# Substitutions in a minibinder against an HNH endonuclease

The surface this binder covers lies near the N-terminus of an HNH endonuclease from Burkholderiales. It is largely helical, with exposed aromatic side chains flanked by acidic residues on one side and basic ones on the other. Every structure and outcome here comes from computational prediction, and no binding was measured.

Target sequence, possibly one domain of the protein: MAAEWIKLRSGLDNLPKVWRIAKAVDLESETVVFHLYRLAGWFKQYGKYGKLKADLRTVNSFLHVSGFAEALRDVDWLRDHDGVLMLNGFCSVSATRKSLGREVRRRILEGASCAACGVTEDLVVDHVVPVVRGGSCEEENLQALCDPCNRAKGRKTMEEFLRGRHA

Starting binder, 70 residues: QKLGYLALVAFIKIAARRFKRRIKESGSGSPAELKEKVKEKYERFQRYFNGSFSPEESEELDRLFDLELD

Predicted complex (target, then binder):
Amino acid sequence: MAAEWIKLRSGLDNLPKVWRIAKAVDLESETVVFHLYRLAGWFKQYGKYGKLKADLRTVNSFLHVSGFAEALRDVDWLRDHDGVLMLNGFCSVSATRKSLGREVRRRILEGASCAACGVTEDLVVDHVVPVVRGGSCEEENLQALCDPCNRAKGRKTMEEFLRGRHA
Amino acid sequence: QKLGYLALVAFIKIAARRFKRRIKESGSGSPAELKEKVKEKYERFQRYFNGSFSPEESEELDRLFDLELD
């Protein structure tokens, strides 16, 4: 299973948006940054990839800071899409690919050809649906791609990638 | 819990910069009084993570606090 990482930007206390949040909620900048880390930790523990099913009141209750979620929304650091909150702007979200066992990697690549173009050289293991898009790390979501096709596919699903190759 | 540890590290470093700036400007109050206010906030923030840190991590944070607020 892929591990999720949420990394906050360095130098947050020097960003004008932090100063705007601090003024809006009557807190010092270091306290705002402290709560940004707490919020990210909450999204990592109970959410997925920087998204969490919650409303703004719940965020404020968790942080014990009135108006904090609204201040984040006003600077576009928290987005609400149909009851799903998303962190934005002060952090990045990535999935650390779980280390695949040597045997799993060998099974996928042994005798394989690129799922996109059919060459047999420079093959890597790729996720059919990327982990950042909700794809699993199980073998059924793994395939062989040559390095050029893997780079060209990027964060697309295999379906999206193949559709874009032909007109 | 990595993000809780980093929350306290970020707090310590930012608060220390502000503490040093206020001492340099002088006349705002005694350095000991200012440090005690920062320490009280640090201890309150640690309680959000009560039991989440190893003894080593807690010691490292306390050492960082003392070093930065020297």

Each mutant is made from, and compared with, the template, meaning the best design so far. All substitutions are in the binder, whose first two helices face the target.

## Arginine in place of Leu6

Q: Is this mutant predicted to bind the target worse?

A: Yes, far worse. Arginine still rests against target Tyr37, as leucine does in helix 1, but binder Leu3 loses target Lys44. A positive charge may be a poor substitute for a nonpolar surface against this ring.

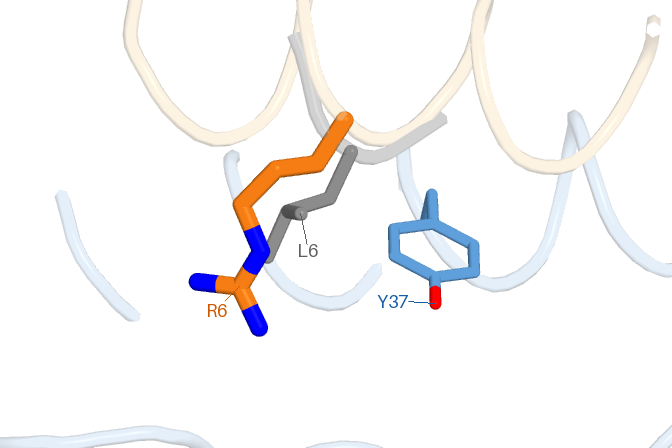
Arginine in place of Leu6 beside target Tyr37, with the old side chain gray, the new one orange and target residues blue. In every panel, a dashed line is a polar contact in that particular model; the discussion ignores those that don't recur across predictions.

## Isoleucine in place of Val38

Q: Does this substitution cost any predicted binding?

A: No, it gains binding, and the mutant becomes the template. Neither side chain keeps contact with the target, so the interface offers no explanation. Isoleucine's extra carbon might help helix 2 pack within the binder.

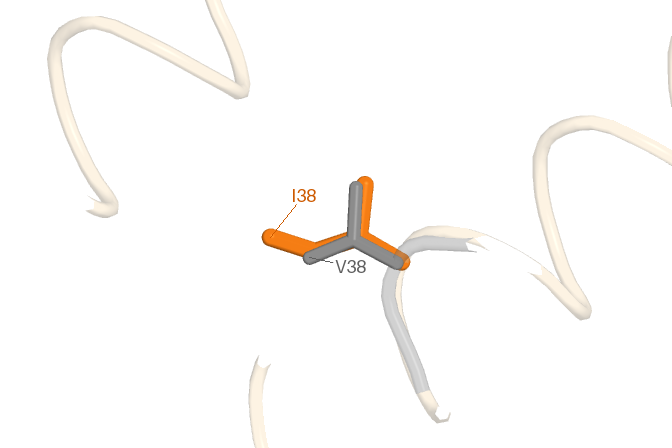
Isoleucine in place of Val38, with no target residue close enough to draw.

## Leucine in place of Phe45

Q: If you tried leucine here, what would you anticipate for binding?

A: A predicted decline, so the template stays. From helix 2, phenylalanine reaches target Thr31 and Phe34, while leucine reaches only Phe34. Binder Tyr48 gains target His35, but binder Leu3 and Arg18 lose packing against target Lys44 and Glu30, respectively. These losses may outweigh the gain in this template.

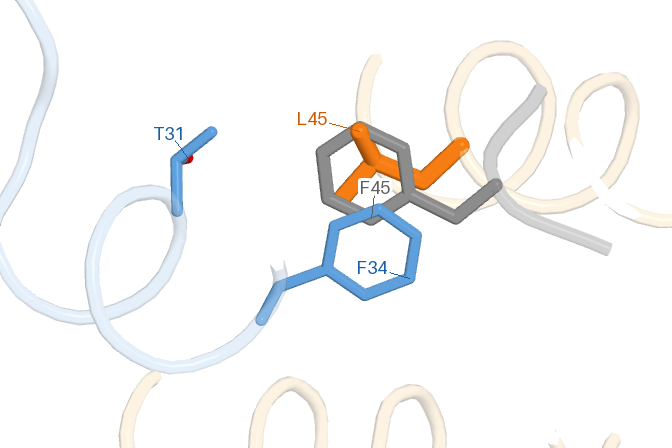
Leucine in place of Phe45, with target Thr31 and Phe34.

## Valine in place of Phe49

Q: Which word fits this mutant's predicted binding, stronger or weaker?

A: Weaker, by a wide margin. The helix 2 phenylalanine lies against target Phe34 and Arg38, and with valine the binder has no reliable placement. A short, branched side chain probably cannot replace the ring's broad face.

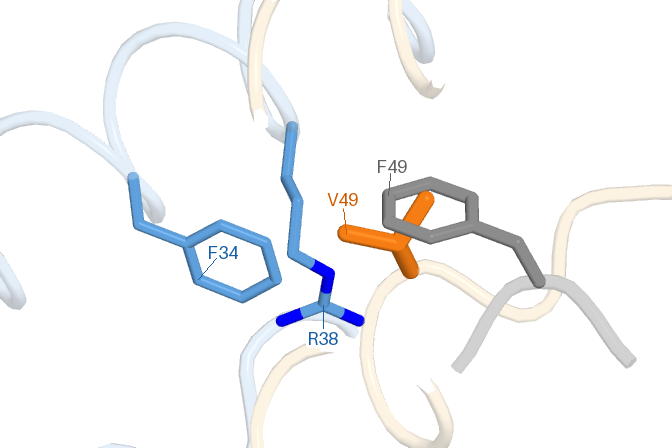
Valine in place of Phe49, overlaid on the template's pose, with target Phe34 and Arg38.

## Glutamate in place of Tyr48

Q: Should we expect this mutant to bind worse?

A: Yes, much worse. Tyrosine also leans on target Phe34 and Arg38. Glutamate could in principle pair with that arginine, yet it makes no lasting contact, and binder Leu3 loses target Lys44. Ring packing seems more useful here than opposite charge.

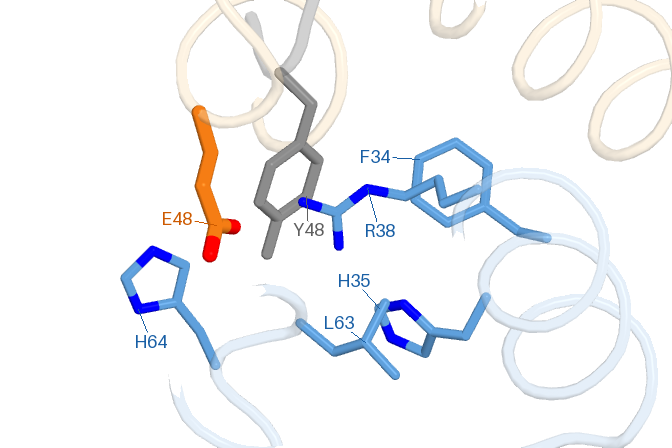
Glutamate in place of Tyr48, with target Phe34, His35 and Arg38.

## Alanine in place of Leu3, arginine in place of Ala7, valine in place of Phe11, proline in place of Lys41

Q: Do these substitutions cost predicted binding?

A: Yes, a great deal, and the binder's position becomes uncertain. In the template, Leu3 covers target Ala40, Gly41 and Lys44; Ala7 meets target Phe34 and Tyr37; Phe11 meets target Glu30 and Phe34; and Lys41 forms a salt bridge with target Glu28. Lost packing, crowding by arginine or a proline kink in helix 2 could each contribute.

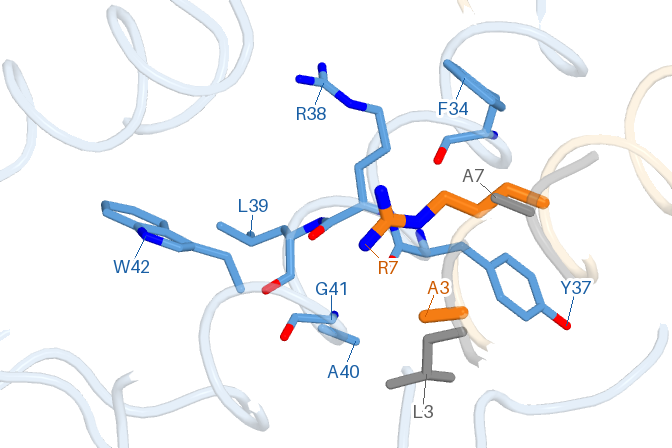
Arginine in place of Ala7 and alanine in place of Leu3, overlaid on the template's pose, with target Phe34, Tyr37, Ala40 and Gly41.

## Phenylalanine in place of Leu6, methionine in place of Ile14, histidine in place of Tyr48, tyrosine in place of Phe49

Q: What would you anticipate from this combination?

A: A steep decline in predicted binding. Binder Phe6 keeps target Tyr37, and Met14 adds target Ser29 to isoleucine's partners, Asp13, Glu30 and Val33. His48 hydrogen-bonds to target Arg38 but leaves Phe34, while Tyr49 keeps target Phe34 but leaves Arg38.

Binder Lys41 gains a hydrogen bond to target Thr31, but binder Phe45 loses that residue, and Leu3 loses target Gly41 and Lys44. The new contacts apparently fail to offset the lost packing, though no single substitution can be blamed.

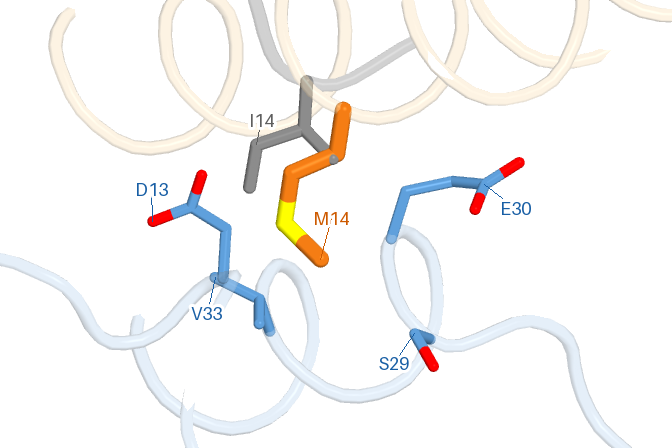
Methionine in place of Ile14, with target Asp13, Ser29, Glu30 and Val33.

## Leucine in place of Ala7, glutamate in place of Phe11, glycine in place of Ala15, proline in place of Lys41

Q: Is this mutant's modelled binding stronger or weaker?

A: Far weaker, with no dependable binding arrangement. Leucine may crowd target Phe34 and Tyr37. Binder Phe11 and Ala15 both touch target Glu30, which glutamate could repel and glycine might not reach. Proline removes the charge that pairs with target Glu28. These effects cannot be separated.

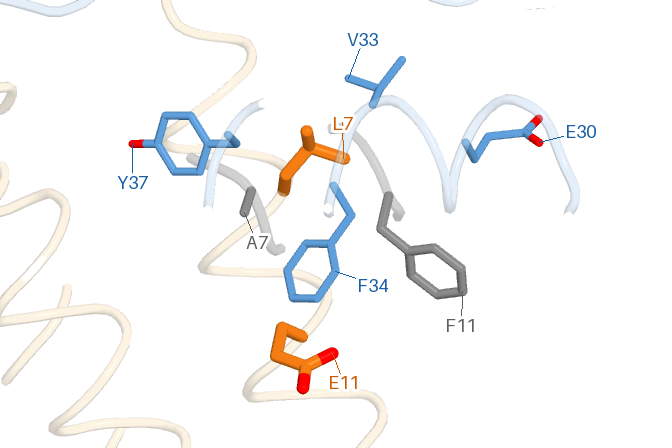
Leucine in place of Ala7 and glutamate in place of Phe11, with target Glu30, Phe34 and Tyr37.

## Glycine in place of Phe11

Q: Is the glycine mutant expected to bind worse?

A: Yes, far worse. Removing the ring that lies against target Glu30 and Phe34 is enough to leave the complex uncertain. Helix 1 probably needs its bulk here, and glycine may also loosen the helix.

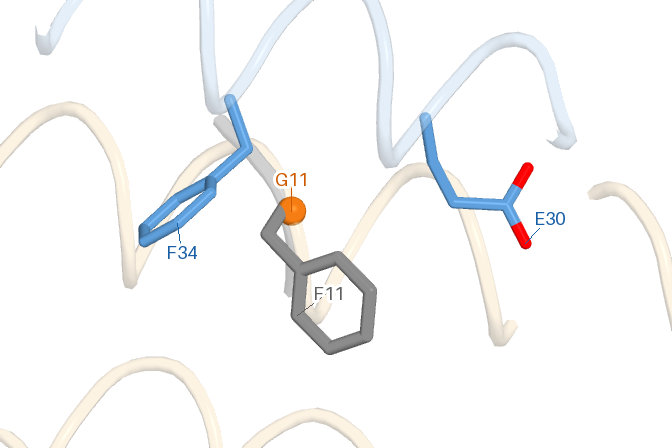
Glycine in place of Phe11, overlaid on the template's pose, with target Glu30 and Phe34.

## Tyrosine in place of Gln1

Q: Does tyrosine here cost anything in computed binding?

A: Yes, much is lost. Neither residue holds a stable target contact from the binder's N-terminal loop, so the contacts leave this drop unexplained.

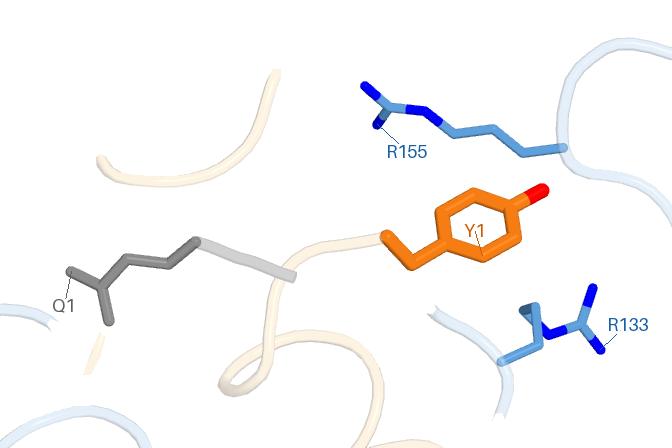
Tyrosine in place of Gln1, with the old binder overlaid on the new pose near target Arg133 and Arg155.

## Glycine in place of Gln1

Q: If you tried glycine instead, what would you anticipate?

A: A decline in predicted binding, though milder than with tyrosine. Again there is no persistent contact before or after, and the cause is unclear.

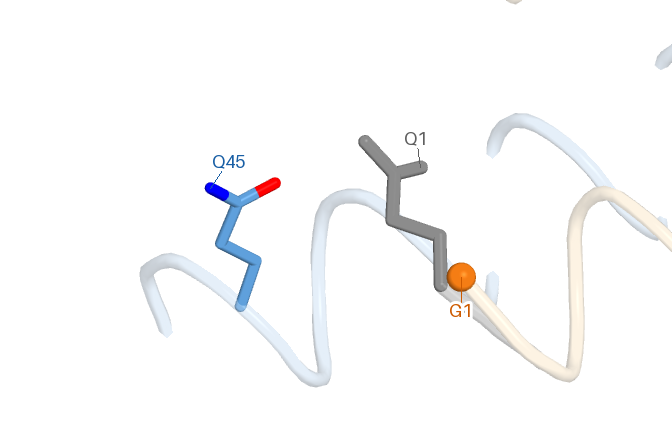
Glycine in place of Gln1, with target Gln45.

## Valine in place of Leu3

Q: Does valine make predicted binding stronger or weaker?

A: Much weaker. Near the start of helix 1, leucine spans target Ala40, Gly41 and Lys44, while valine keeps only Gly41. A target glycine leaves a hollow on its helix, and leucine's extra length probably fills it better.

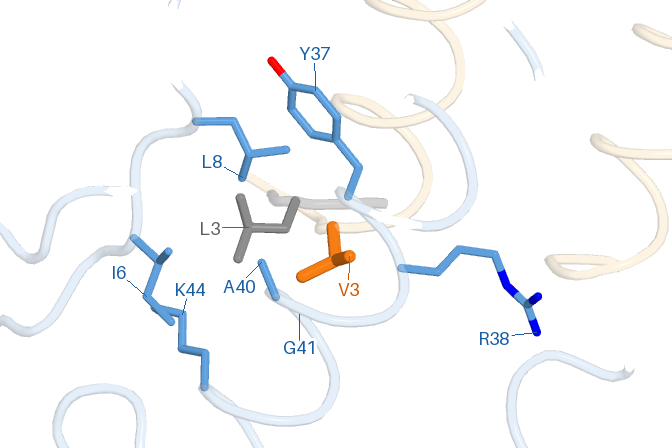
Valine in place of Leu3, with target Ala40, Gly41 and Lys44.

## Alanine in place of Tyr48

Q: Is this mutant going to bind worse in the prediction?

A: Yes, far worse. Alanine gives up tyrosine's contacts with target Phe34 and Arg38. Since both a neutral methyl group and glutamate fare badly, the missing ring is the likely common cause.

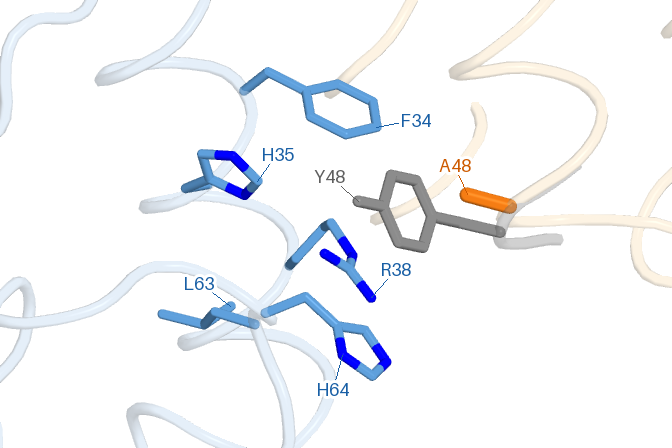
Alanine in place of Tyr48, with target Phe34, His35 and Arg38.

## Leucine in place of Phe49

Q: Does leucine here cost predicted binding?

A: Yes, heavily. As with valine, the binder finds no convincing placement. A nonpolar side chain alone seems insufficient against target Phe34 and Arg38, which may need phenylalanine's reach and flat shape.

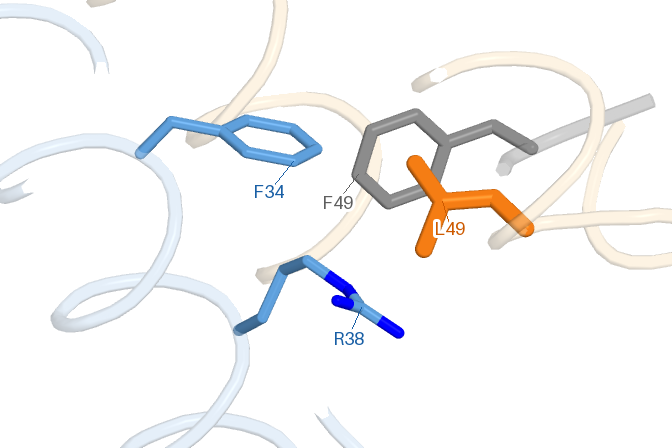
Leucine in place of Phe49, with target Phe34 and Arg38.

## Glycine in place of Ala7

Q: What would you anticipate from removing this methyl group?

A: An improvement in predicted binding, making this the new template. Alanine presses against target Phe34 and Tyr37, whereas glycine only grazes them. Glycine usually destabilizes a helix, but here it may give the two rings room and let helix 1 seat better.

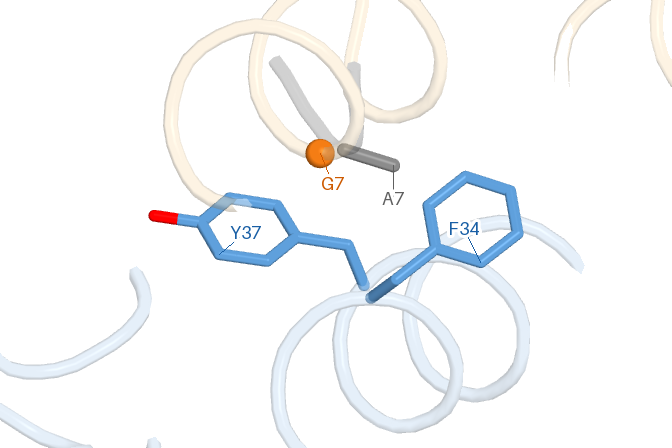
Glycine in place of Ala7, with target Phe34 and Tyr37.

## Tryptophan in place of Leu6, histidine in place of Phe11, histidine in place of Arg17, serine in place of Tyr48

Q: Stronger or weaker: how is this mutant expected to bind?

A: Far weaker, with no trustworthy placement. The substitutions alter the residues packing against target Tyr37, Glu30, Phe34 and Arg38, and remove binder Arg17's salt bridge partnership with target Asp13. Losing Tyr48 is costly by itself in earlier mutants, but its share here is unknown.

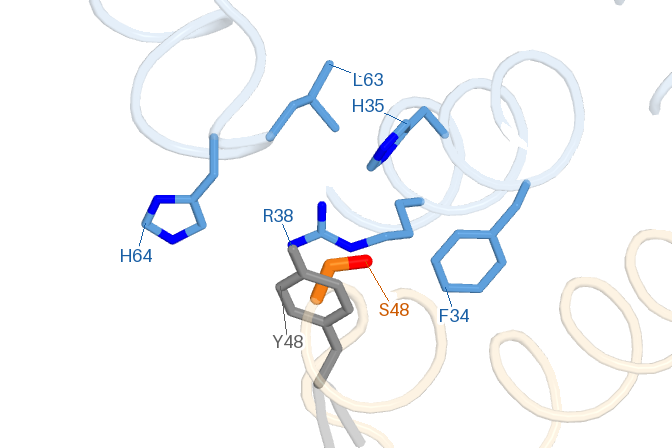
Serine in place of Tyr48, overlaid on the template's pose, with target Phe34, His35 and Arg38.

## Isoleucine in place of Gln1, asparagine in place of Arg18, tyrosine in place of Lys41, glutamine in place of Tyr48

Q: Is this mutant predicted to bind worse?

A: Yes, worse. In this template, Gln1 touches target Trp5 and hydrogen-bonds to the backbone of target Ile6; isoleucine does neither. Asn18 trades a salt bridge with target Glu30 for hydrogen bonds to Ser29 and Glu30. Tyr41 gives up the salt bridge with target Glu28 and merely brushes Leu27 and Thr31.

Gln48 hydrogen-bonds to target Arg38 but loses Phe34, while binder Phe11 gains target Thr31. Together, the new contacts seem not to repay the lost charge pairs and packing.

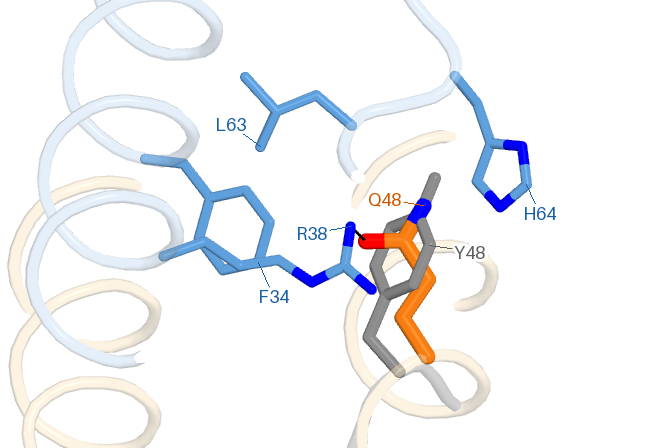
Glutamine in place of Tyr48, with target Phe34, Arg38, Leu63 and His64.

## Glutamine in place of Lys13, lysine in place of Arg18, leucine in place of Phe45, arginine in place of Leu67

Q: Does this combination cost any predicted binding?

A: No, it gains binding and becomes the template. Lys18 keeps arginine's salt bridge with target Glu30 and adds a hydrogen bond to Ser29, though it no longer rests on Glu28. Leu45 again keeps target Phe34 and loses Thr31. Binder Tyr48 gains target His35 and a hydrogen bond to the backbone of target Leu63. Binder positions 13 and 67, in helices 1 and 3, have no steady partner before or after.

No one substitution earns the credit. Leu45 alone lowers predicted binding in an earlier template, so its cost may be offset here or depend on context.

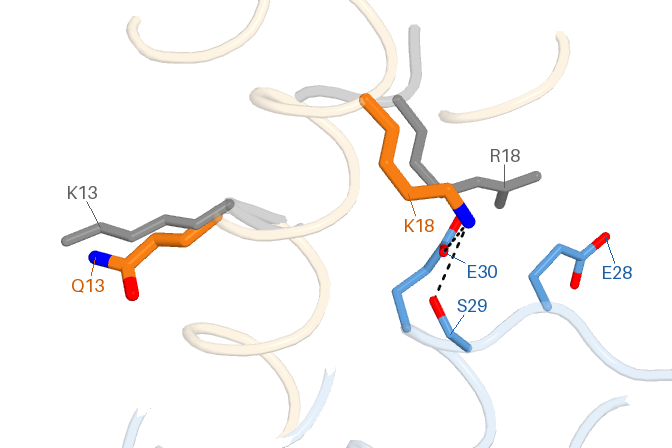
Lysine in place of Arg18 and glutamine in place of Lys13, with target Glu28, Ser29 and Glu30.

## Aspartate in place of Gln1, leucine in place of Phe11, valine in place of Lys18, glutamine in place of Leu45

Q: If you tried these together, what would you anticipate?

A: A large predicted decline, leaving the binder's position unresolved. Gln1 has no regular partner in this template, but the other substitutions remove the ring against target Glu30, the salt bridge to it, and a nonpolar contact with target Phe34. Any of these could matter.

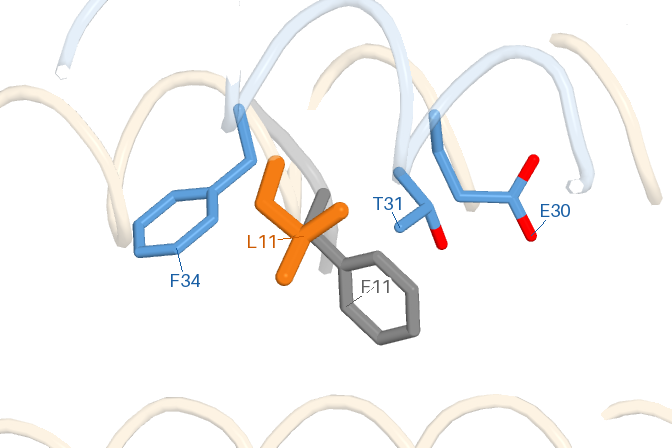
Leucine in place of Phe11, with target Glu30, Thr31 and Phe34.

## What this target wants from a binder

The best design carries Gly7, Gln13, Lys18, Ile38, Leu45 and Arg67. It is predicted to bind far better than the starting binder, with a confidently modelled interface.

Final sequence: QKLGYLGLVAFIQIAARKFKRRIKESGSGSPAELKEKIKEKYERLQRYFNGSFSPEESEELDRLFDRELD

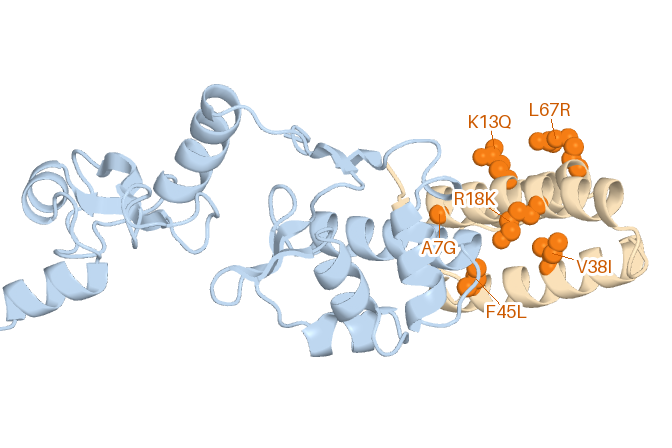
The final complex, with the target pale blue, the binder pale orange and side chains that differ from the start as orange spheres.

The predictions favor close packing around target Phe34, Tyr37 and Arg38. Single substitutions support aromatic rings at binder Phe11, Tyr48 and Phe49, leucine at position 3 against target Gly41, and leucine over arginine at position 6. They also favor glycine at position 7 and, away from the interface, isoleucine at 38.

The best design keeps binder Ile14 against target Val33 and a nonpolar residue at position 45 against target Phe34. Its Arg17, Lys18 and Lys41 pair with target Asp13, Glu30 and Glu28, respectively, although no mutant tests these salt bridges alone.

The predictions argue against shrinking the side chains at binder positions 3, 11, 48 and 49, or introducing charge at 6 or 48. Larger residues at 7 and proline at 41 look risky, but appear only in combinations. Replacing Gln1 also deserves caution, even though its contacts do not reveal why.